# Stepwise mutation of a nanobody against ribosomal protein bS16

The target is the bacterial small ribosomal subunit protein bS16: MSVRIRLTKVGKKHQVSFRIVAQDAKSKRDGKFLENLGFYNPHAKPELKIKDDRMNFWILRGAKPTEAVTKLLSELNDKRRTTNAKPEEKSSIRP

The starting nanobody, numbered sequentially along its chain, is: DVQLQASGGGSVQAGGSLRLSCVASQNLDENWALGWYRQVPGSQRERVALIGPVIISFAGSVEGRFTISRDNAKNSIYLQMNNLKPEDSAVYYCRAEYRGVYWGQGTQVTVSS

Computed backbone of the complex, before any changes:
């Protein structure tokens, strides 16, 4: 079984948010999925939440993220690295 | 069959820093999920930091103070711990996962106020 990690749409047109799911590659995009791994709300205050342990579980078993998921995870990793590597305040950097 | 050797623990005053190292008996490439856990007596091991194939994760309690890295050429994983607090006192364990889960022996970190 080939597993992908995909975004699935939820909500209304123009108010779309997403589940991030582990899904059989042969399944239709918005069809049955194996596990919910998180969500992404792209609204004015964007919110991304990932079940880190479950994401890692699927990735280690060969699941392949789509390009869209890969981009979201890359941005999350960059934010996490910045927060932990440089604890300096970002909002107070201005002279 | 991976063996992990953790080191770098010790005693330090609050506000100080320590760097933990973990050396693996074989190559740990980008396909491995690598991490550090800690445990105080009577509690479960808690994840402190993870560097996996696609995701990096930190416990909220170490936000802004700890970083994790890997050096694949040396088969090593590091945890840099800055601005240490007495609450960080614990036995620290490294963990590696790829098709199996492997743990290092613990290294004690003691932070005095």
């Amino acid at each position: 079984m080939s597993v992908r990690i995909r975004l699935t749409k939820v909500g209304k047109k123009h108010q779309v948010s997403f589940r991030i799911v582990a899904q059989d590659a042969k399944s239709k995009r918005d069809g049955k999925f194996l596990e919910n791994l998180g969500f992404y709300n792209p609204h004015a205050k964007p919110e991304l939440k990932i079940k880190d342990d479950r994401m890692n579980f699927w990735i280690l078993r060969g699941a392949k993220p789509t390009e869209a998921v890969t981009k979201l995870l890359s941005e999350l990793n960059d934010k996490r690295r910045t927060t932990n590597a440089k604890p300096e305040e970002k909002s107070s950097i201005r002279p | 069959d991976v063996q992990l050797q953790a080191s770098g623990g010790g005693s330090v005053q609050a506000g100080g820093s320590l760097r933990l190292s973990c050396v693996a008996s074989q190559n740990l490439d980008e396909n491995w999920a690598l991490g550090w856990y800690r445990q105080v007596p009577g509690s479960q091991r808690e994840r402190v930091a993870l560097i996996g194939p696609v995701i990096i994760s930190f416990a909220g309690s170490v936000e802004g103070r700890f970083t994790i890295s890997r050096d694949n050429a040396k088969n090593s994983i590091y945890l840099q711990m800055n601005n240490l607090k007495p609450e960080d006192s614990a036995v620290y364990y490294c963990r590696a996962e790829y098709r199996g889960v492997y743990w290092g022996q613990g290294t004690q970190v003691t932070v005095s106020s």

All structures and effects described here are predictions from a structural model, plausible but untested by experiment.

Step 1. Asn31Ser and Ala33Val alter CDR1 residues that respectively graze and rest against target Leu60, while Ile56Val shortens a CDR2 side chain lying on target Asn77 and Arg81. Binding after these mutations is predicted to be much weaker, and the starting design remains the parent sequence. No reliable binding mode emerges. Crowding at position 33 or lost packing at 56 may be responsible.

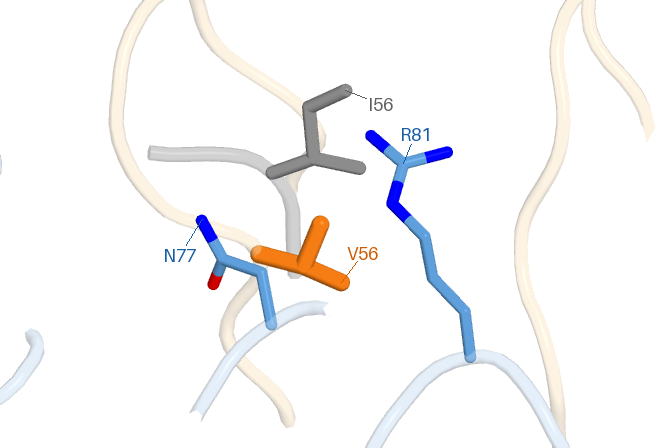
Ile56Val beside target Asn77 and Arg81, with the old side chain gray, the new one orange and target residues blue. These views use one predicted model apiece and draw its polar contacts as dashes; a bond that most other predictions lack is treated as absent in the text.

Step 2. Ile55Pro and Ile56Tyr replace adjacent CDR2 residues, the first touching target Ile50 and the second hydrogen-bonding through its backbone to target Asn77 and Arg80. The computed result is far weaker binding, and neither mutation is kept. The model cannot place this variant with confidence. Proline may distort the loop, or tyrosine may fit poorly against the target helix.

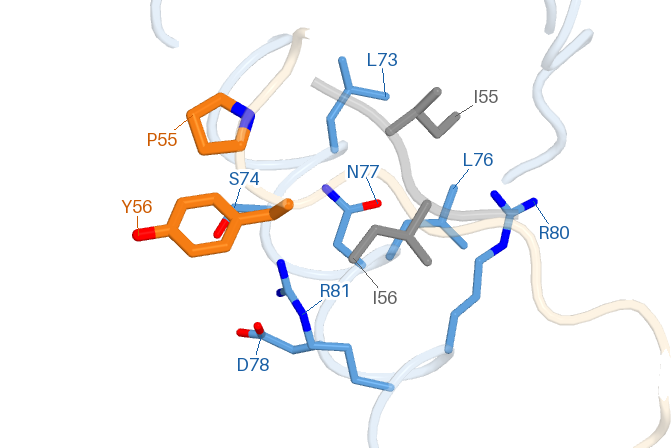
Ile55Pro and Ile56Tyr, laid onto the parent's pose, near target Leu73, Asn77, Arg80 and Arg81.

Step 3. Ser57Ala removes a hydroxyl bonded to target Asp52, Phe58Tyr modifies a ring lying on target Arg80 and Asn84, and Tyr98Trp enlarges a CDR3 residue that skims target Leu60. Modelled in complex, the variant is seemingly no different as a binder, so the parent sequence stands. Ala57 still touches Asp52, Tyr58 retains only Asn84, and Trp98 settles against Leu60. Small gains may offset the lost hydrogen bond.

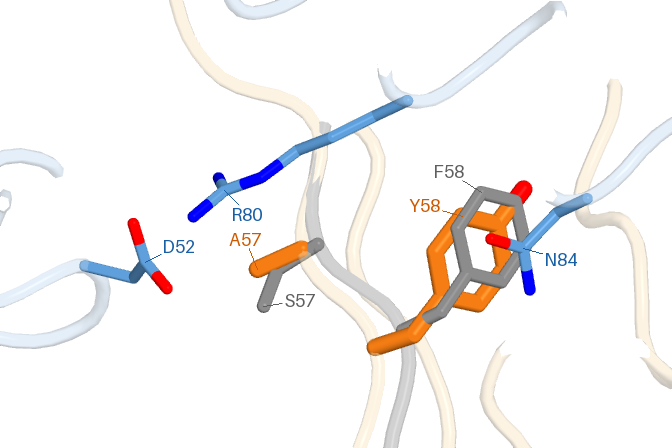
Ser57Ala and Phe58Tyr with target Asp52, Arg80 and Asn84.

Step 4. Ser57Tyr puts a ring in place of the serine bonded to target Asp52, and Tyr98Phe removes a hydroxyl near target Leu60. Predicted affinity relative to the parent sequence falls sharply, and the pair is discarded. No dependable complex is obtained. Since the variant with Ala57 was tolerated, excess bulk at that position is the likelier cause.

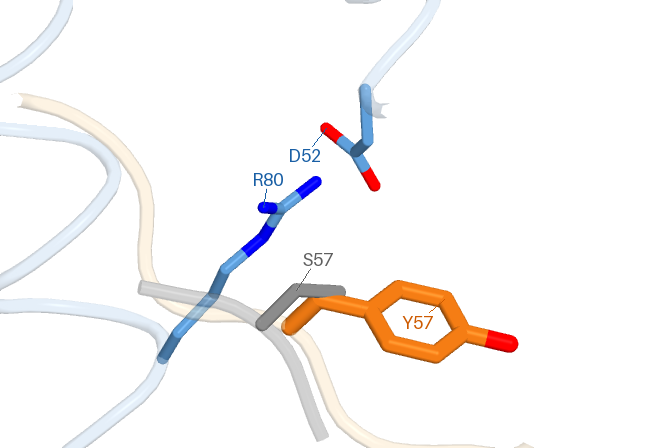
Ser57Tyr with target Asp52 and Arg80.

Step 5. Ile56Leu, Ser57Glu and Phe58Leu rewrite the CDR2 stretch that meets target Asn77, Arg80, Arg81, Asp52 and Asn84. Binding is expected to be much weaker, and the parent sequence is retained. The binder's position is again uncertain. Glu57 would bring a negative charge close to Asp52, a plausible source of repulsion, although its effect is not isolated.

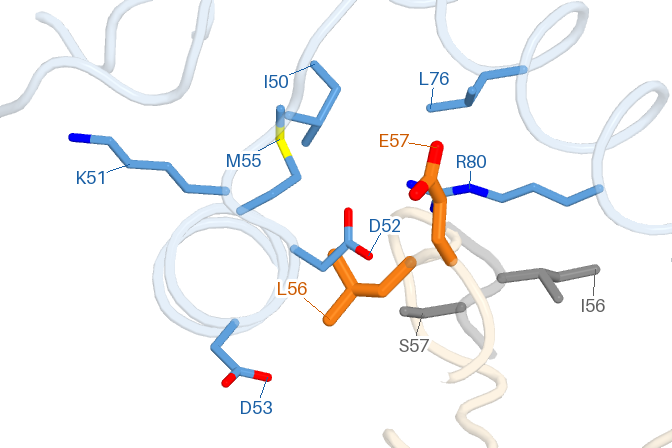
Ile56Leu and Ser57Glu, laid onto the parent's pose, near target Asp52, Met55, Leu76 and Arg80.

Step 6. Ile55Leu moves the branch point of the side chain that touches Ile50, on a target strand. The calculation gives tighter binding, and this variant becomes the parent sequence. Leu55 now lies against target Asp52 and Met55 in a helix. Because the isomers have similar size and hydrophobicity, the gain probably reflects shape, with leucine's more distant fork fitting better beside the methionine.

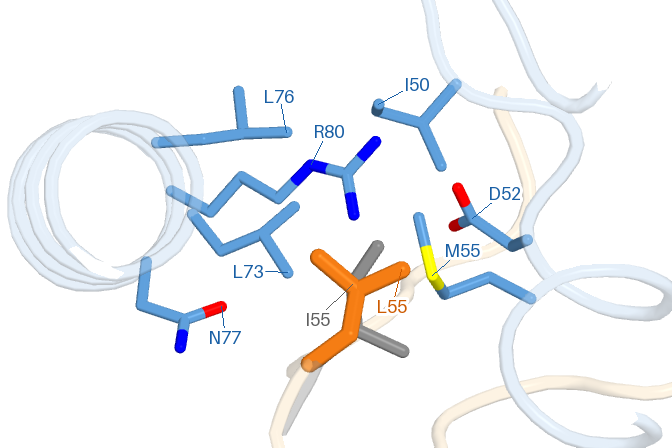
Ile55Leu among target Ile50, Asp52, Met55 and Leu73.

Step 7. Val54Tyr enlarges a CDR2 residue resting on target Ile59 and Leu73, and Ile56Leu reshapes the one against target Asn77, Arg80 and Arg81. In the modelled complex this variant appears to be a stronger binder, and both mutations enter the parent sequence. Tyr54 keeps Ile59 and its backbone bond to Asn77, exchanging Leu73 for target Pro65 and Thr70. Leu56 preserves isoleucine's contacts, and the backbone of framework Gly64 gains a bond to target Asn84. The ring's reach across a largely nonpolar patch may explain the gain, but neither mutation is tested alone.

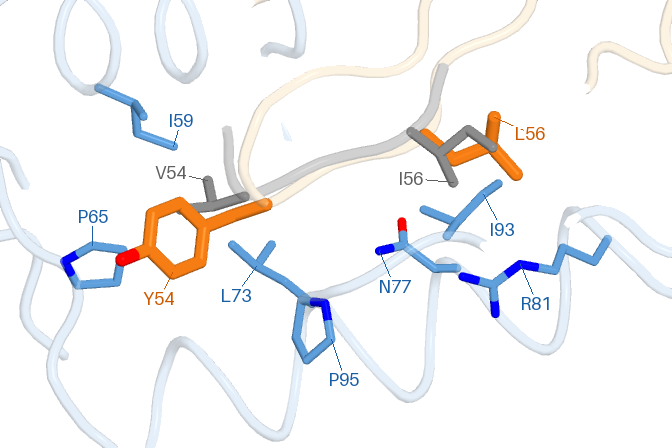
Val54Tyr and Ile56Leu with target Ile59, Pro65, Leu73, Asn77 and Arg81.

Step 8. Asn31Gln and Leu50Phe enlarge binder residues that only brush target Leu60 and Asn56, respectively. Predicted affinity stays about level, and neither is adopted. Gln31 remains peripheral, while Phe50 makes fuller contact with Asn56 and framework Arg47 presses against target Asp53. An aromatic ring presumably gains little on this polar, acidic surface.

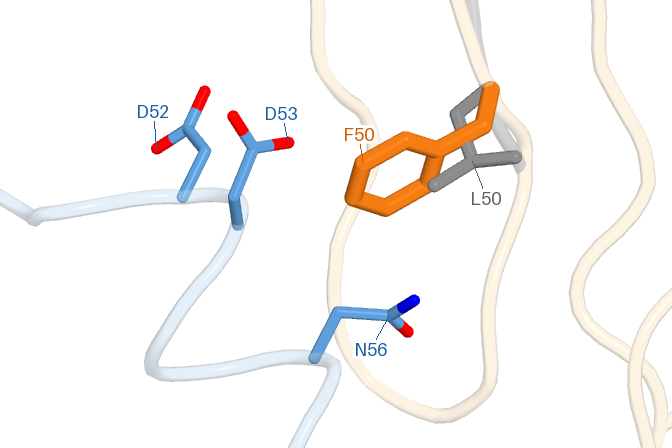
Leu50Phe with target Asp52, Asp53 and Asn56.

Step 9. Tyr54His shrinks the ring spanning target Ile59, Pro65 and Thr70, and Leu56Ser shortens the side chain along target Asn77, Arg80 and Arg81. Binding after this pair is predicted to be far weaker, so the parent sequence is unchanged. The backbone hydrogen bonds survive, but His54 loses Thr70 and Ser56 gives up all of leucine's packing. Those bonds seem to need support from side-chain burial.

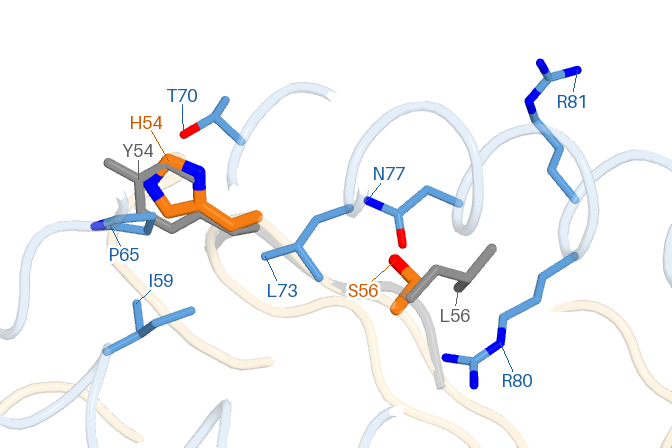
Tyr54His and Leu56Ser with target Ile59, Pro65, Thr70, Asn77, Arg80 and Arg81.

Step 10. Tyr54Asn, Leu55Tyr and Leu56Gly replace the CDR2 core, which covers target Ile59, Pro65, Met55 and the helix around Asn77. Much weaker binding is computed, and the mutations are dropped. The model finds no convincing arrangement. Lost hydrophobic surface at 54 and 56, or crowding at 55, could account for this.

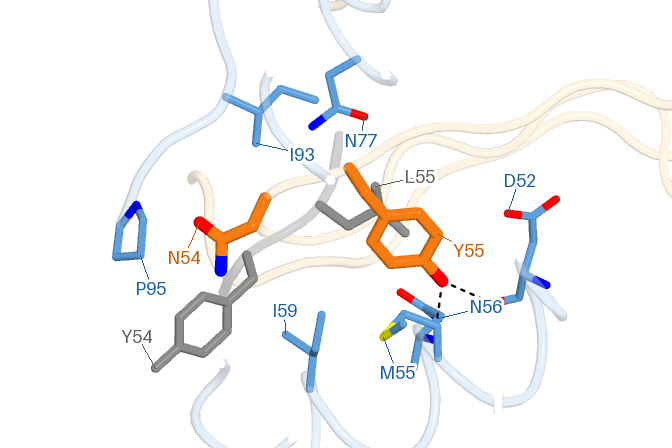
Tyr54Asn and Leu55Tyr with target Asp52, Met55, Ile59 and Asn77.

Step 11. Pro53Trp replaces a CDR2 proline lying on target Ile59 and Leu60, Leu56Gly removes the side chain along the Asn77 helix, and Phe58Tyr modifies the ring by target Arg80 and Asn84. As modelled, the variant is seemingly a far weaker binder and is not carried forward. Its placement is unresolved. Tryptophan may overfill the proline's site, while glycine sacrifices packing and loosens the loop.

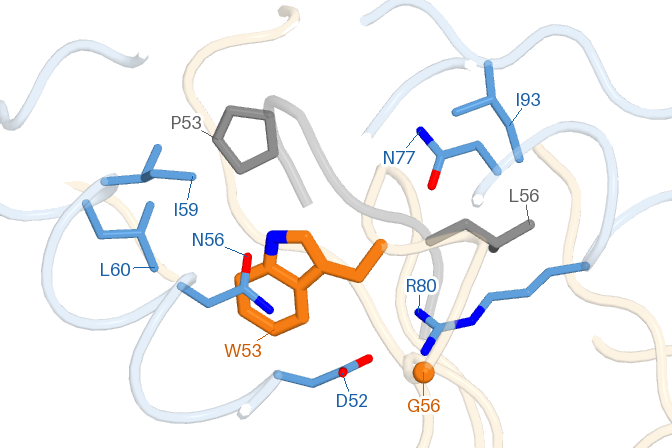
Pro53Trp and Leu56Gly, laid onto the parent's pose, near target Ile59, Leu60, Asn77 and Arg80.

Step 12. Ala33Ile adds bulk against target Leu60, and Tyr54Pro removes the ring covering target Ile59, Pro65 and Thr70. Expected affinity falls steeply, leaving the parent sequence in place. The binder shifts: Ile33 adds target Asn56, and Pro54 trades Pro65 and Thr70 for target Met55 and Leu73. Binder Pro53 leaves Leu60, and Ser57 no longer nestles against target Asp52. The new contacts apparently fail to repay this displacement.

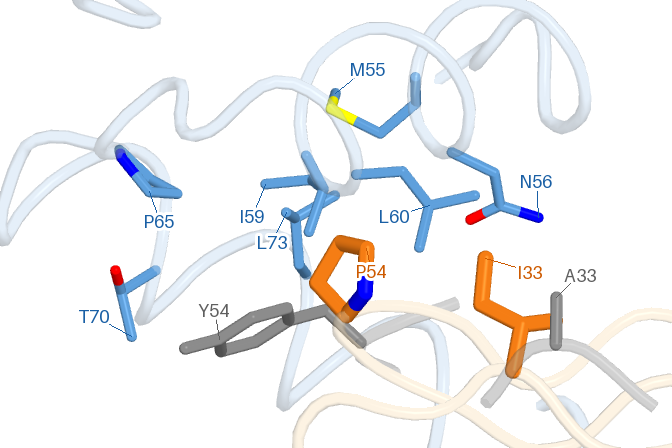
Ala33Ile and Tyr54Pro with target Asn56, Ile59, Leu60, Pro65, Thr70 and Leu73.

Step 13. Phe58Tyr alone adds a hydroxyl to the ring on target Arg80 and Asn84. Binding is predicted to be essentially the same, and phenylalanine stays. Tyr58 keeps only Asn84. In the framework, Thr67 gains a hydrogen bond to that residue's backbone while Gly64 loses its bond, suggesting an even exchange.

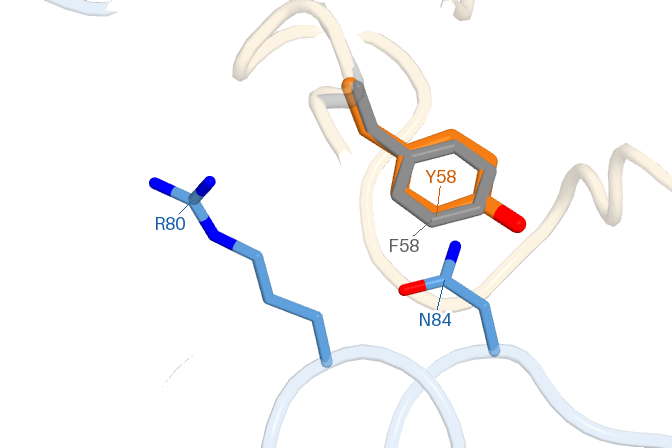
Phe58Tyr with target Arg80 and Asn84.

Step 14. Ala33Leu enlarges the residue on target Leu60, Phe58Asn removes the ring on target Arg80 and Asn84, and Tyr98Glu makes acidic a position without persistent contact. Weaker binding is computed, and the variant is set aside. Leu33 adds target Asn56, but binder Pro53 again loses Leu60, hinting that bulk at 33 displaces it. Asn58 only grazes target Asp52, and Glu98 only grazes Leu60. Framework Phe66 and Thr67 lose contacts with Asn84, which the ring may have supported.

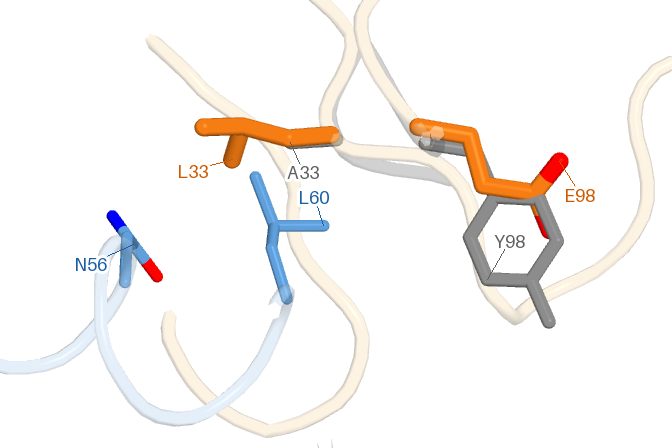
Ala33Leu and Tyr98Glu with target Asn56 and Leu60.

Step 15. Leu50Arg replaces the CDR2 residue brushing target Asn56, Phe58Tyr modifies the ring on target Arg80 and Asn84, and Tyr98Arg changes the largely unengaged CDR3 position. The modelled variant appears to be a stronger binder and becomes the parent sequence. Arg50 forms a salt bridge with target Asp53, hydrogen-bonds to the backbone of target Asp52 and lies against Asn56. Tyr58 keeps Asn84, whose backbone again bonds to framework Thr67, while Arg98 merely skims target Leu60. Since Phe58Tyr alone was neutral, charge pairing by Arg50 is the likeliest explanation, though it is not isolated.

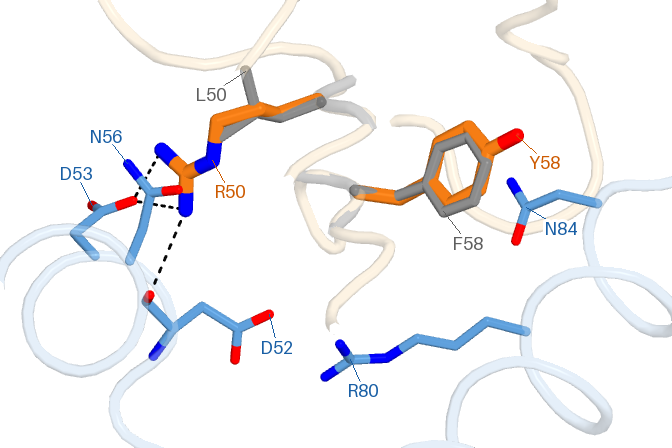
Leu50Arg and Phe58Tyr with target Asp52, Asp53, Asn56, Arg80 and Asn84.

Step 16. Tyr58Trp enlarges the ring resting on target Asn84. Predicted affinity falls relative to the parent sequence, and tyrosine is kept. Trp58 touches target Arg80 as well as Asn84, so the contacts do not explain the decline.

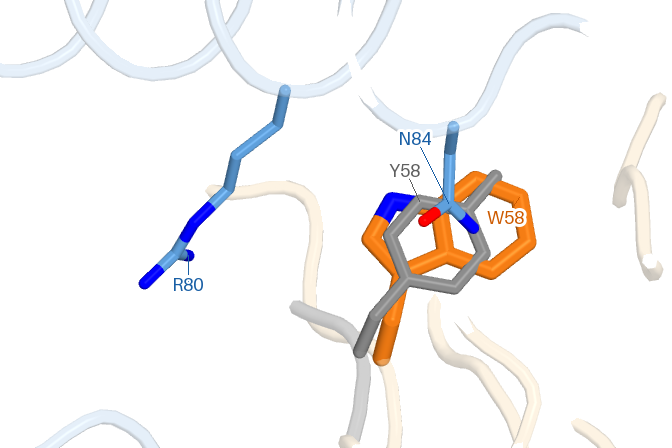
Tyr58Trp with target Arg80 and Asn84.

Step 17. Leu56Val shortens the side chain extending over target Asn77, Arg80 and Arg81. Binding after this mutation is expected to be weaker, and leucine remains. Val56 keeps the backbone hydrogen bonds but packs only against Asn77. It is probably too short to cover the aliphatic stems of the arginines.

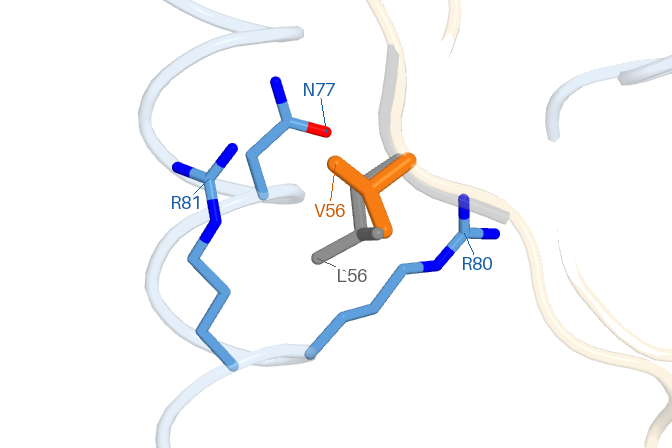
Leu56Val with target Asn77, Arg80 and Arg81.

Step 18. Pro53Gly removes the ring seated on target Ile59 and Leu60. The computed binding is far weaker, and proline is retained. Gly53 makes no lasting contact with the target. The mutation probably costs both hydrophobic packing and the rigidity that holds CDR2 in shape.

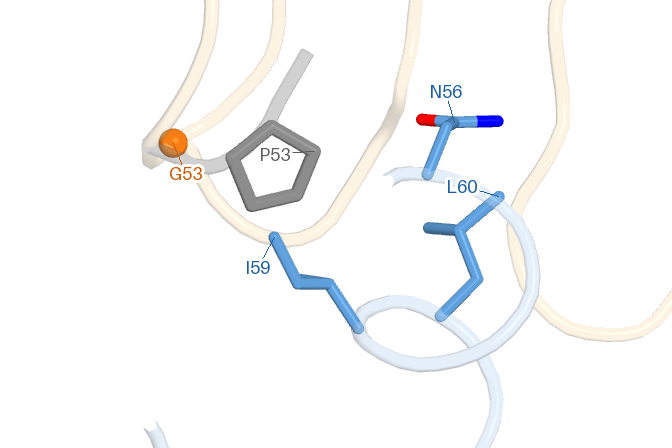
Pro53Gly with target Asn56, Ile59 and Leu60.

The best design overall is that of step 15, carrying Leu50Arg, Val54Tyr, Ile55Leu, Ile56Leu, Phe58Tyr and Tyr98Arg. Its interface is modelled with confidence, and it is predicted to bind far more strongly than the starting nanobody.

Its sequence is: DVQLQASGGGSVQAGGSLRLSCVASQNLDENWALGWYRQVPGSQRERVARIGPYLLSYAGSVEGRFTISRDNAKNSIYLQMNNLKPEDSAVYYCRAERRGVYWGQGTQVTVSS

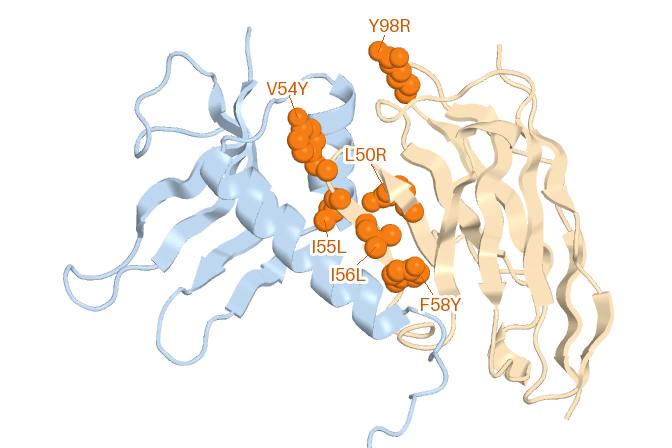
The final complex, with the target pale blue, the binder pale orange and side chains that differ from the start shown as orange spheres.

The predictions favor a binder whose CDR2 supplies closely fitted hydrophobic side chains: proline at 53 against target Ile59 and Leu60, tyrosine at 54 reaching target Pro65 and Thr70, leucine at 55 beside target Met55, and leucine at 56 along target Arg80 and Arg81. The backbone at 54 and 56 anchors this loop to the target's Asn77 helix. The acidic patch at target Asp52 and Asp53 appears to suit arginines at binder positions 47 and 50 and a small residue such as serine at 57. Phenylalanine or tyrosine at 58 accompanies the framework's hydrogen bonds to target Asn84.

The clearest changes to avoid, each predicted to weaken binding on its own, are glycine at 53, valine at 56 and tryptophan at 58. Combined mutations also argue, less directly, against enlarging Ala33, replacing Tyr54 with histidine, asparagine or proline, and placing a bulky or acidic residue at 57.